Nanobody mutations at the surface of RNF180

The target is the E3 ubiquitin-protein ligase RNF180 from Phthiraptera, possibly a single domain of it.

Target sequence: MQVHSVKCRKCRFLLFLHPENTLNNAHAISISQQNINNVLCSTVQEDNLWFLQESNLPSWISDLVDKANWTKGKVHCPNCQSRLGSFDFISGNKCQCGNNLLPPVHIVKCKVDCHVKN

Starting nanobody, numbered sequentially along the chain: QVQLQESGGGLVQAGGSLRLSCAASGTIFSILYMGWYRQAPGKERELVAGIRSDGKTNYADSVKGRFTISRDNAKNTVYLQMNSLKPEDTAVYYCAVLARLYSGGGGSKIYWGQGTQVTVSS

A model of the two together, with the target as the first chain:
């Protein structure tokens, strides 16, 4: 099963095309590769969140991060301003498994809709 | 796991110049952003200047035209050239480095230096 696109749940604005290139789990592993690497480290954060690495942000998120001077803030849909998630470069939050910093940007799964392509 | 070594602060007369430097060492996979913040007594820490790995810079309005940030990626070092210093610039200056420690896991965060005092006399 391959997620092809991700849209804002409220306004259907296209947020990510080919999200396997940008969306990751809590261990910074692409959502397309989850079955290989993440079975032993499942957390509540994995169940509710998708993560983005700071080195691979789409421009609409990187603009928000730049405006906040790389500290912390909220991720809003660029079209309707619905809150989709957050970023936090300051706190250094760790995965529940103890040793990895969580990626600093996340999207809340229930705020978006996925289109699956086989 | 990241160590930051700040230097270059001190006492200077108004109109003078100082150059701050901050070298990052330790376990570092990449550095995406380096910068300087400052905190005066009784005030909150505020951004002074930052520089991204691609060279894009940002400055607080109060220092534009007087301060210049630069970085040396080979040395993992950031510099702040402070010219035309004013008494209002008196503060502890903190190096800030956004670093990723490992290629295969987790994320990045900002690491802070211990701070270096800059005092500008009138």
């Amino acid at each position: 099963m391959q997620v092809h696109s991700v849209k804002c749940r409220k306004c259907r604005f296209l947020l990510f095309l080919h999200p396997e290139n940008t969306l990751n789990n809590a261990h910074a592993i692409s959502i397309s590769q989850q079955n290989i690497n993440n079975v032993l480290c499942s957390t509540v954060q994995e169940d509710n969140l998708w993560f983005l690495q700071e080195s691979n942000l789409p421009s609409w998120i990187s603009d928000l991060v730049d405006k906040a001077n790389w500290t912390k803030g909220k991720v809003h849909c660029p079209n309707c301003q619905s809150r989709l998630g957050s970023f936090d470069f300051i706190s250094g939050n760790k995965c529940q498994c103890g040793n990895n910093l969580l990626p600093p940007v996340h999207i809340v799964k229930c705020k978006v809709d996925c289109h699956v392509k086989n | 796991q990241v160590q930051l070594q700040e230097s270059g602060g001190g006492l200077v007369q108004a109109g003078g110049s100082l150059r701050l430097s901050c070298a990052a060492s330790g376990t570092i996979f990449s550095i995406l952003y380096m910068g300087w913040y400052r905190q005066a007594p009784g005030k909150e820490r505020e951004l002074v200047a930052g520089i991204r790995s691609d060279g894009k810079t940002n400055y607080a309005d109060s220092v534009k035209g007087r301060f210049t940030i630069s970085r040396d990626n080979a040395k993992n070092t950031v510099y702040l050239q402070m010219n035309s210093l004013k008494p209002e610039d008196t503060a502890v200056y903190y190096c800030a480095v956004l670093a990723r420690l490992y290629s295969g896991g987790g994320g990045s965060k900002i690491y802070w230096g211990q701070g270096t005092q800059v005092t500008v006399s009138s």

All structures and all gains or losses in binding are computed predictions, and none has been confirmed by measurement.

1. The first mutant, with N58→L, R100→N and G106→A, is predicted to bind worse than the starting nanobody. In CDR2, N58 hydrogen-bonds to the target's N69, while in CDR3, R100 forms a salt bridge with the target's E54 and G106 grazes the surface. The mutant cannot be placed reliably. Losing those polar partnerships may be the cause, but we cannot separate the mutations.

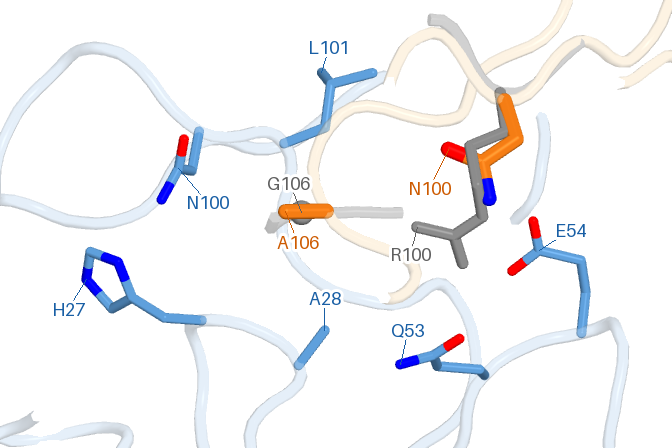
G106→A and R100→N are overlaid on the earlier pose near target H27, E54 and L101, with old side chains gray, new ones orange and target residues blue. The close-ups each come from a single predicted structure, whose polar contacts are dashed; the text goes by what most predictions agree on, which may be fewer bonds.

2. R52→G is disfavored by the calculation. This CDR2 arginine forms a salt bridge with D66, on a target helix. Glycine has no side chain to offer the acid, which may explain why no dependable binding geometry emerges.

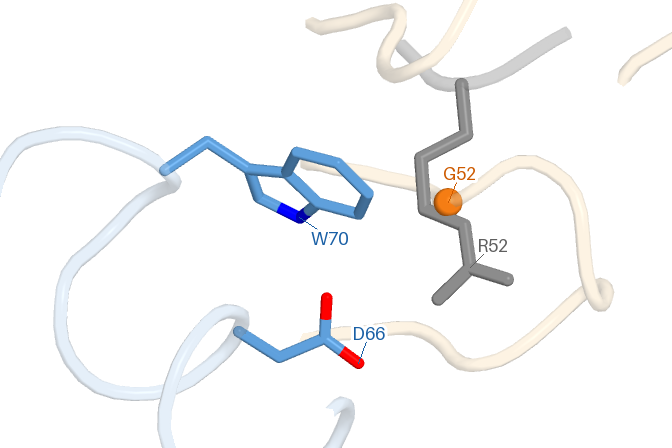
R52→G is shown with target D66 and W70.

3. With Y33→R and I110→T, the modelled interface improves greatly. In CDR1, arginine lies against the target's W70, as tyrosine did. In CDR3, threonine keeps the backbone pairing with the target's F89 and trades isoleucine's nonpolar contact for another hydrogen bond to that backbone. The new bond may help, though either mutation could be responsible. Despite losing the binder's N58 hydrogen bond, this becomes the running best.

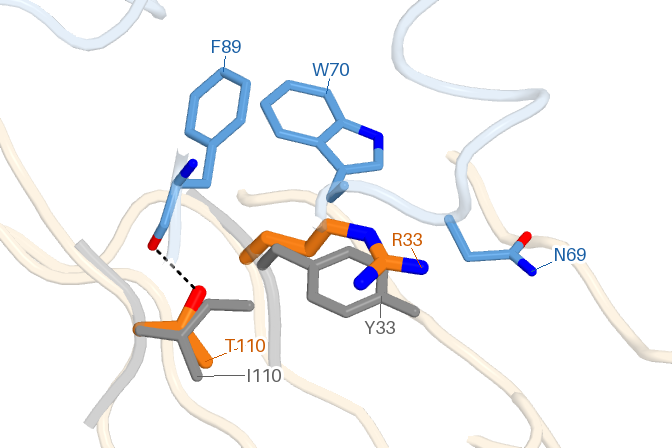
I110→T and Y33→R appear with target N69, W70 and F89.

4. K56→H with L98→E underperforms badly in silico. K56 in CDR2 pairs with the target's D66, and L98 in CDR3 rests against the target's W70 and F89. Histidine is mostly uncharged, and glutamate would bring a charge into an aromatic patch. Either could explain why the complex becomes uncertain.

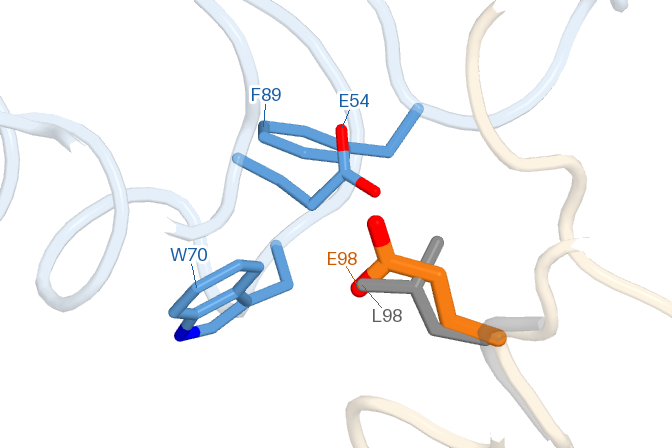
L98→E is overlaid on the earlier pose beside target E54, W70 and F89.

5. The mutant carrying L32→F, R33→Y and Y102→R is predicted to bind better. In CDR1, leucine 32 reached only the target's E54, whereas the larger phenylalanine also covers S55 and W70. Tyrosine 33 stays against W70, and arginine 102 in CDR3 brushes the target's N100. The binder's N58 regains its hydrogen bond, and L98 now meets E54. The broader coverage is a plausible cause, though not isolated here. All these mutations enter the running best.

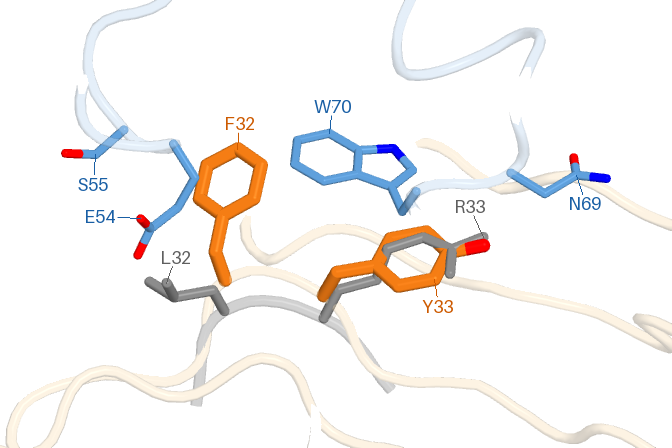
L32→F and R33→Y are drawn with target E54, S55, N69 and W70.

6. R52→L is predicted to diminish binding sharply. In the running best, this arginine both pairs with the target's D66 and leans on W70. With leucine, the nanobody finds no convincing placement. Taken with the glycine result, this suggests that nonpolar bulk cannot replace a long, positively charged side chain.

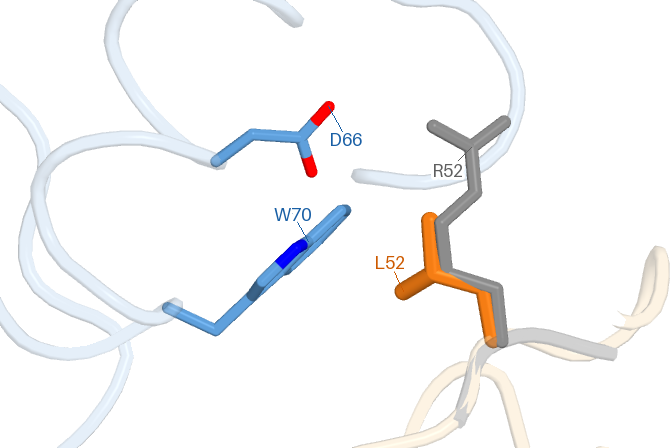
R52→L is overlaid on the earlier pose near target D66 and W70.

7. G106→L and K109→F together are strongly disfavored by the calculation. In CDR3, the backbone of G106 hydrogen-bonds to the target's Q53, and K109 lies along the target's G92 and L101. The added bulk may crowd the loop, but without a trustworthy model of the complex we cannot say which mutation matters.

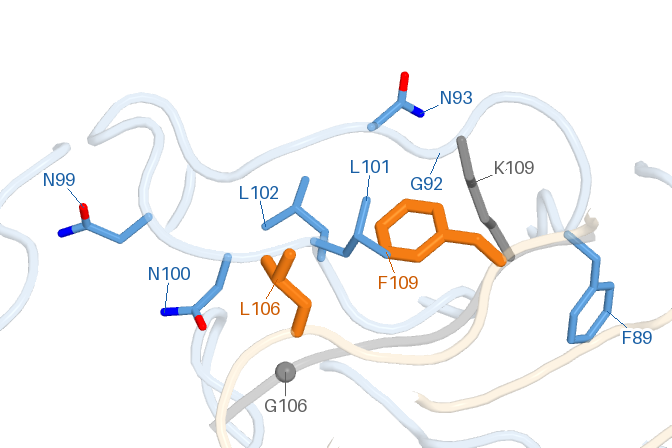
G106→L and K109→F are overlaid on the earlier pose near target F89, G92 and L101.

8. S103→G outperforms the running best in silico. This CDR3 serine has no lasting contact with the target, and glycine only skims the target's N100. The binder's G107 even loses a backbone hydrogen bond to the target's L101. The contacts do not explain the gain, although glycine may let the loop bend more easily. We carry it forward.

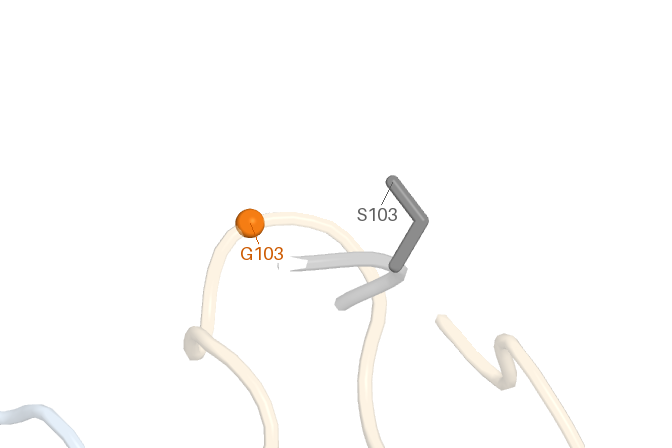
S103→G is shown with the old binder overlaid on the new pose and no target residue close enough to draw.

9. With L98→H, the modelled interface deteriorates sharply. Leucine spans the target's E54, W70 and F89. Histidine keeps E54 and F89 and adds a hydrogen bond to the F89 backbone, but loses W70. The binder's R100 also loses its bond to the target's S55. Apparently a new polar bond cannot repay the nonpolar fit given up here.

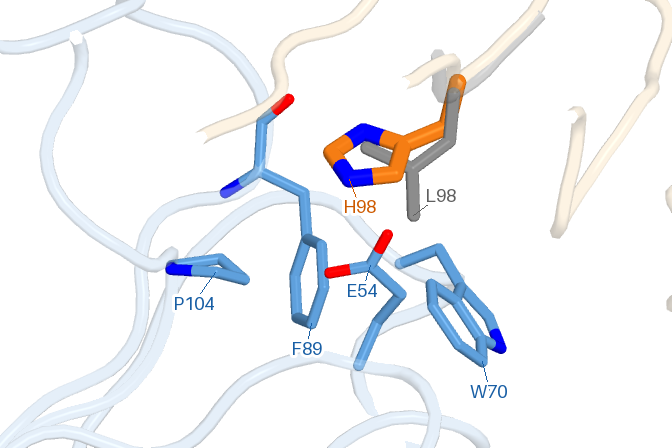
L98→H appears among target E54, W70, F89 and P104.

10. The combination of F32→L, Y33→R and T110→I is predicted to bind much worse. Leucine 32 gives up the target's S55 and W70, while arginine 33 keeps W70. Isoleucine 110 retains the backbone pairing with the target's F89, but loses the extra hydrogen bond and rests on F89 instead of I90. The salt bridge from the binder's K56 disappears too, along with contacts from L98 and R100. With losses so scattered, we cannot blame one mutation.

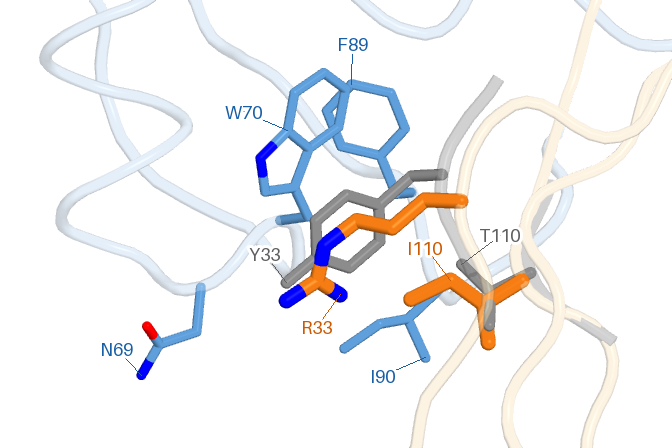
T110→I and Y33→R are shown with target N69, W70, F89 and I90.

11. Y33→R on its own is favored by the calculation and joins the running best. Both side chains lie against the target's W70, so the contacts alone do not explain the difference. Arginine's flat, charged tip can stack on an indole ring in a cation–π interaction, which may suit this spot. In hindsight, the gain in mutant 5 and the loss in mutant 10 probably come from their other mutations.

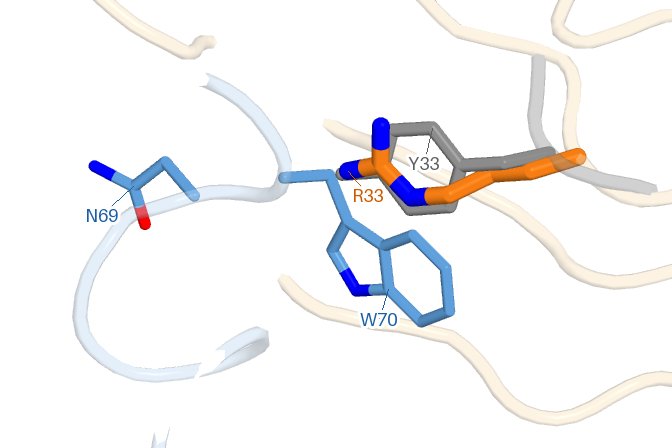
Y33→R is drawn beside target N69 and W70.

12. G104→S with Y111→S is predicted to diminish binding. Both original CDR3 residues touch the target only lightly. Serine 104 settles against the target's L101 and forms a backbone hydrogen bond with it, as does the binder's G107. Meanwhile serine 111 makes no lasting contact, and the binder's K109 loses L101. The added bonds bring no net benefit, and the cause is unclear.

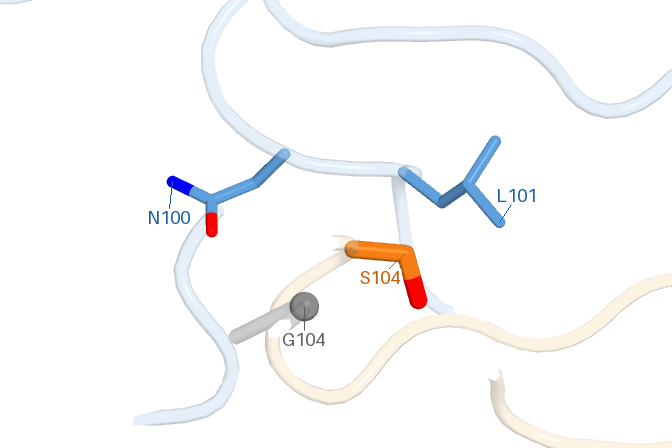
G104→S is shown with target N100 and L101.

13. The mutant with G103→N and Y111→K underperforms by a wide margin in silico. The original residues merely graze the target's N100 and L101, respectively, yet the mutant has no reliable placement. An effect on CDR3's shape is possible, and would fit the earlier preference for glycine over serine at 103, but the lysine could also contribute.

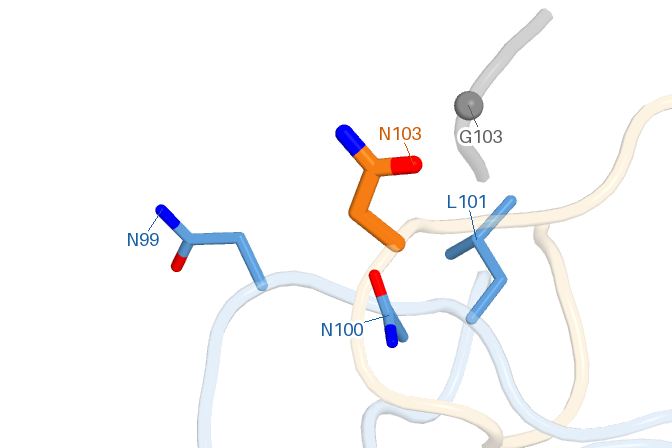
G103→N is overlaid on the earlier pose near target N99, N100 and L101.

14. Y111→H leaves predicted binding about the same, so we keep tyrosine. Its faint contact with the target's L101 disappears, which suggests that this contact contributes little.

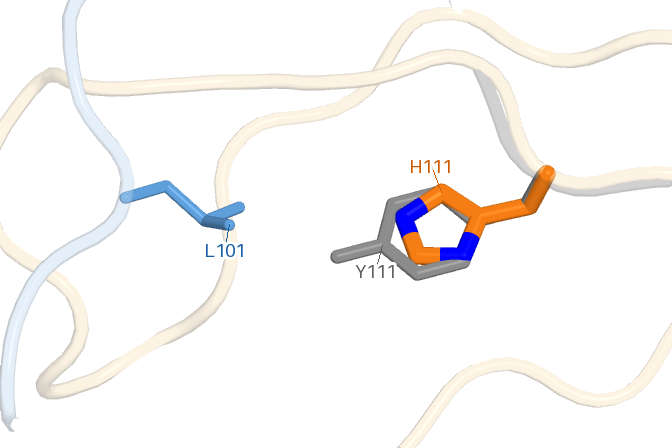
Y111→H appears beside target L101.

15. R100→Y with K109→I is predicted to bind far worse. Arginine 100 touches the target's Q53, forms a salt bridge with E54 and hydrogen-bonds to S55. Tyrosine keeps only E54, through close contact and a hydrogen bond. Isoleucine 109 preserves lysine's contacts and adds the target's I90. The lost arginine network is the likelier cause, though each mutation also removes a positive charge.

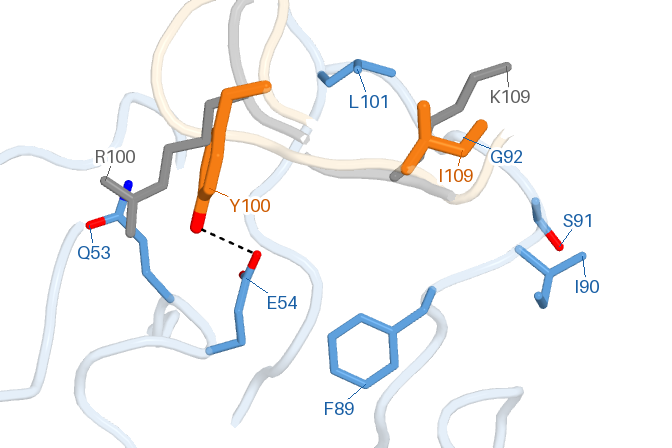
K109→I and R100→Y are drawn with target Q53, E54, I90, G92 and L101.

16. With F32→L alone, the modelled interface deteriorates severely. Leucine keeps the target's E54 but no longer reaches S55 or W70, and the binder's R100 slips off the target's Q53. This isolates the value of phenylalanine, whose broad ring seems to bridge neighboring target loops.

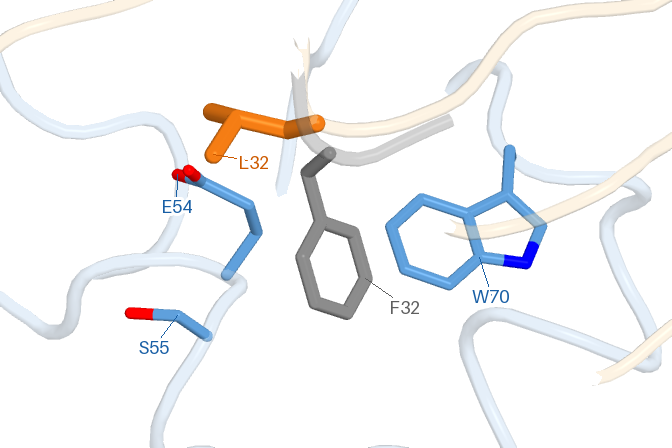
F32→L is shown with target E54, S55 and W70.

17. S108→D is heavily disfavored by the calculation. This CDR3 serine hydrogen-bonds to the target's E54. Aspartate instead bonds to the E54 backbone and touches the target's P104, and the nanobody changes position. Its R33 takes over the E54 salt bridge from R100, while F32 and L98 both lose the target's W70. Repulsion between neighboring acids plausibly drives the rearrangement.

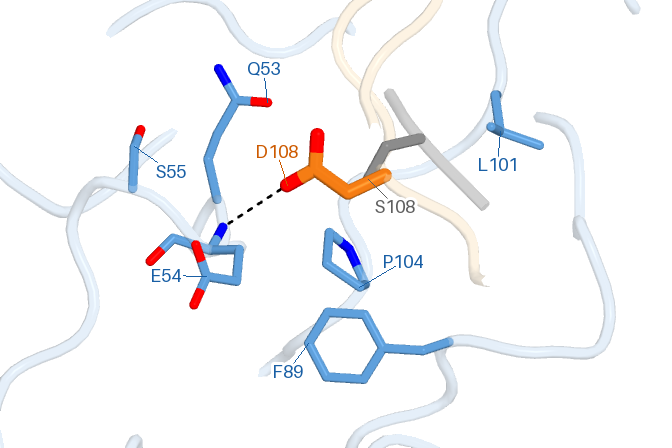
S108→D appears with target Q53, E54, S55 and P104.

18. L98→N is predicted to weaken binding greatly. Asparagine keeps the target's F89 but loses E54 and W70, and a new backbone bond from the binder's G104 to the target's L101 does not compensate. As with histidine, a polar side chain seems poorly suited to this aromatic patch.

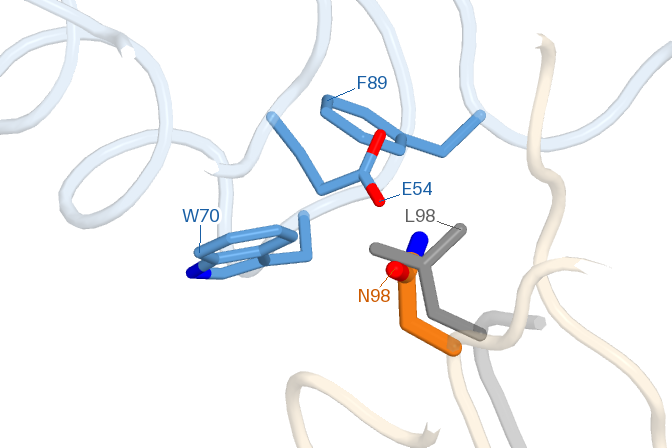
L98→N is drawn among target E54, W70 and F89.

19. G107→K falls far short of the running best in silico. This CDR3 glycine just brushes the target's L101, L102 and P103. Lysine presses against those, along with H27, A28 and N100, and hydrogen-bonds to the backbones of A26 and L101. The binder's R100, however, loses the target's Q53. The richer contacts do not explain the result, but may come at the cost of loop strain or a buried charge.

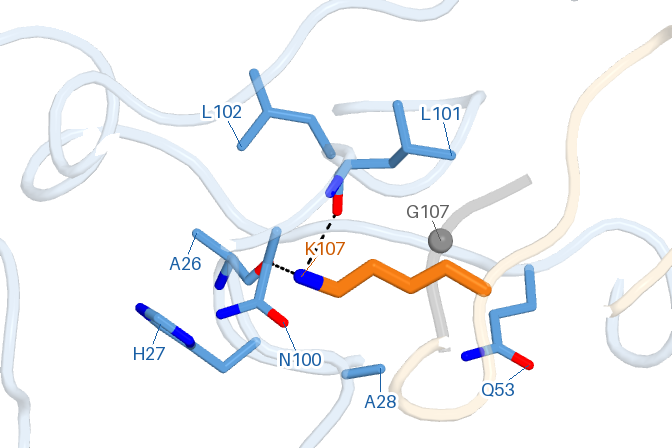
G107→K is shown with target A26, H27, A28, N100 and L101.

The best design overall is mutant 11, which carries L32→F, Y33→R, Y102→R, S103→G and I110→T. It is predicted to bind far better than the starting nanobody, and its interface is modelled with confidence.

Final sequence: QVQLQESGGGLVQAGGSLRLSCAASGTIFSIFRMGWYRQAPGKERELVAGIRSDGKTNYADSVKGRFTISRDNAKNTVYLQMNSLKPEDTAVYYCAVLARLRGGGGGSKTYWGQGTQVTVSS

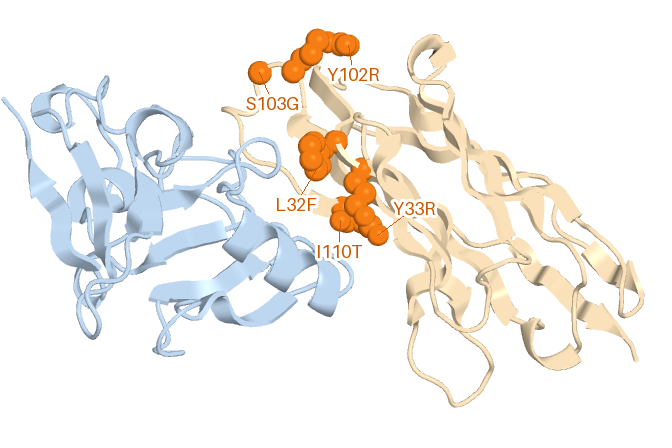
The final complex shows the target in pale blue and the binder in pale orange, with side chains that differ from the start as orange spheres.

So what does this target want? Around its W70 and F89, the predictions favor a broad phenylalanine at binder position 32, arginine over tyrosine at 33, and a nonpolar leucine at 98. At its E54, they favor arginine at binder position 100 and a neutral hydrogen-bonding serine at 108. Threonine 110 bonds to the target's F89 backbone, although its benefit is never tested alone.

The predictions also favor keeping the positive charges in CDR2. K56 pairs with the target's D66, and both replacements of R52 are disfavored, even though its salt bridge is not among the final model's contacts. The binder's framework residues Y37 and L47 meet the target's N69 and remain untested.

In CDR3, the calculations favor glycine at 103 and 107, and less certainly at 104 and 106, while 111 tolerates histidine. They argue against polar residues at 98, an acid at 108, and extra bulk in the glycine-rich loop, even when that bulk adds contacts.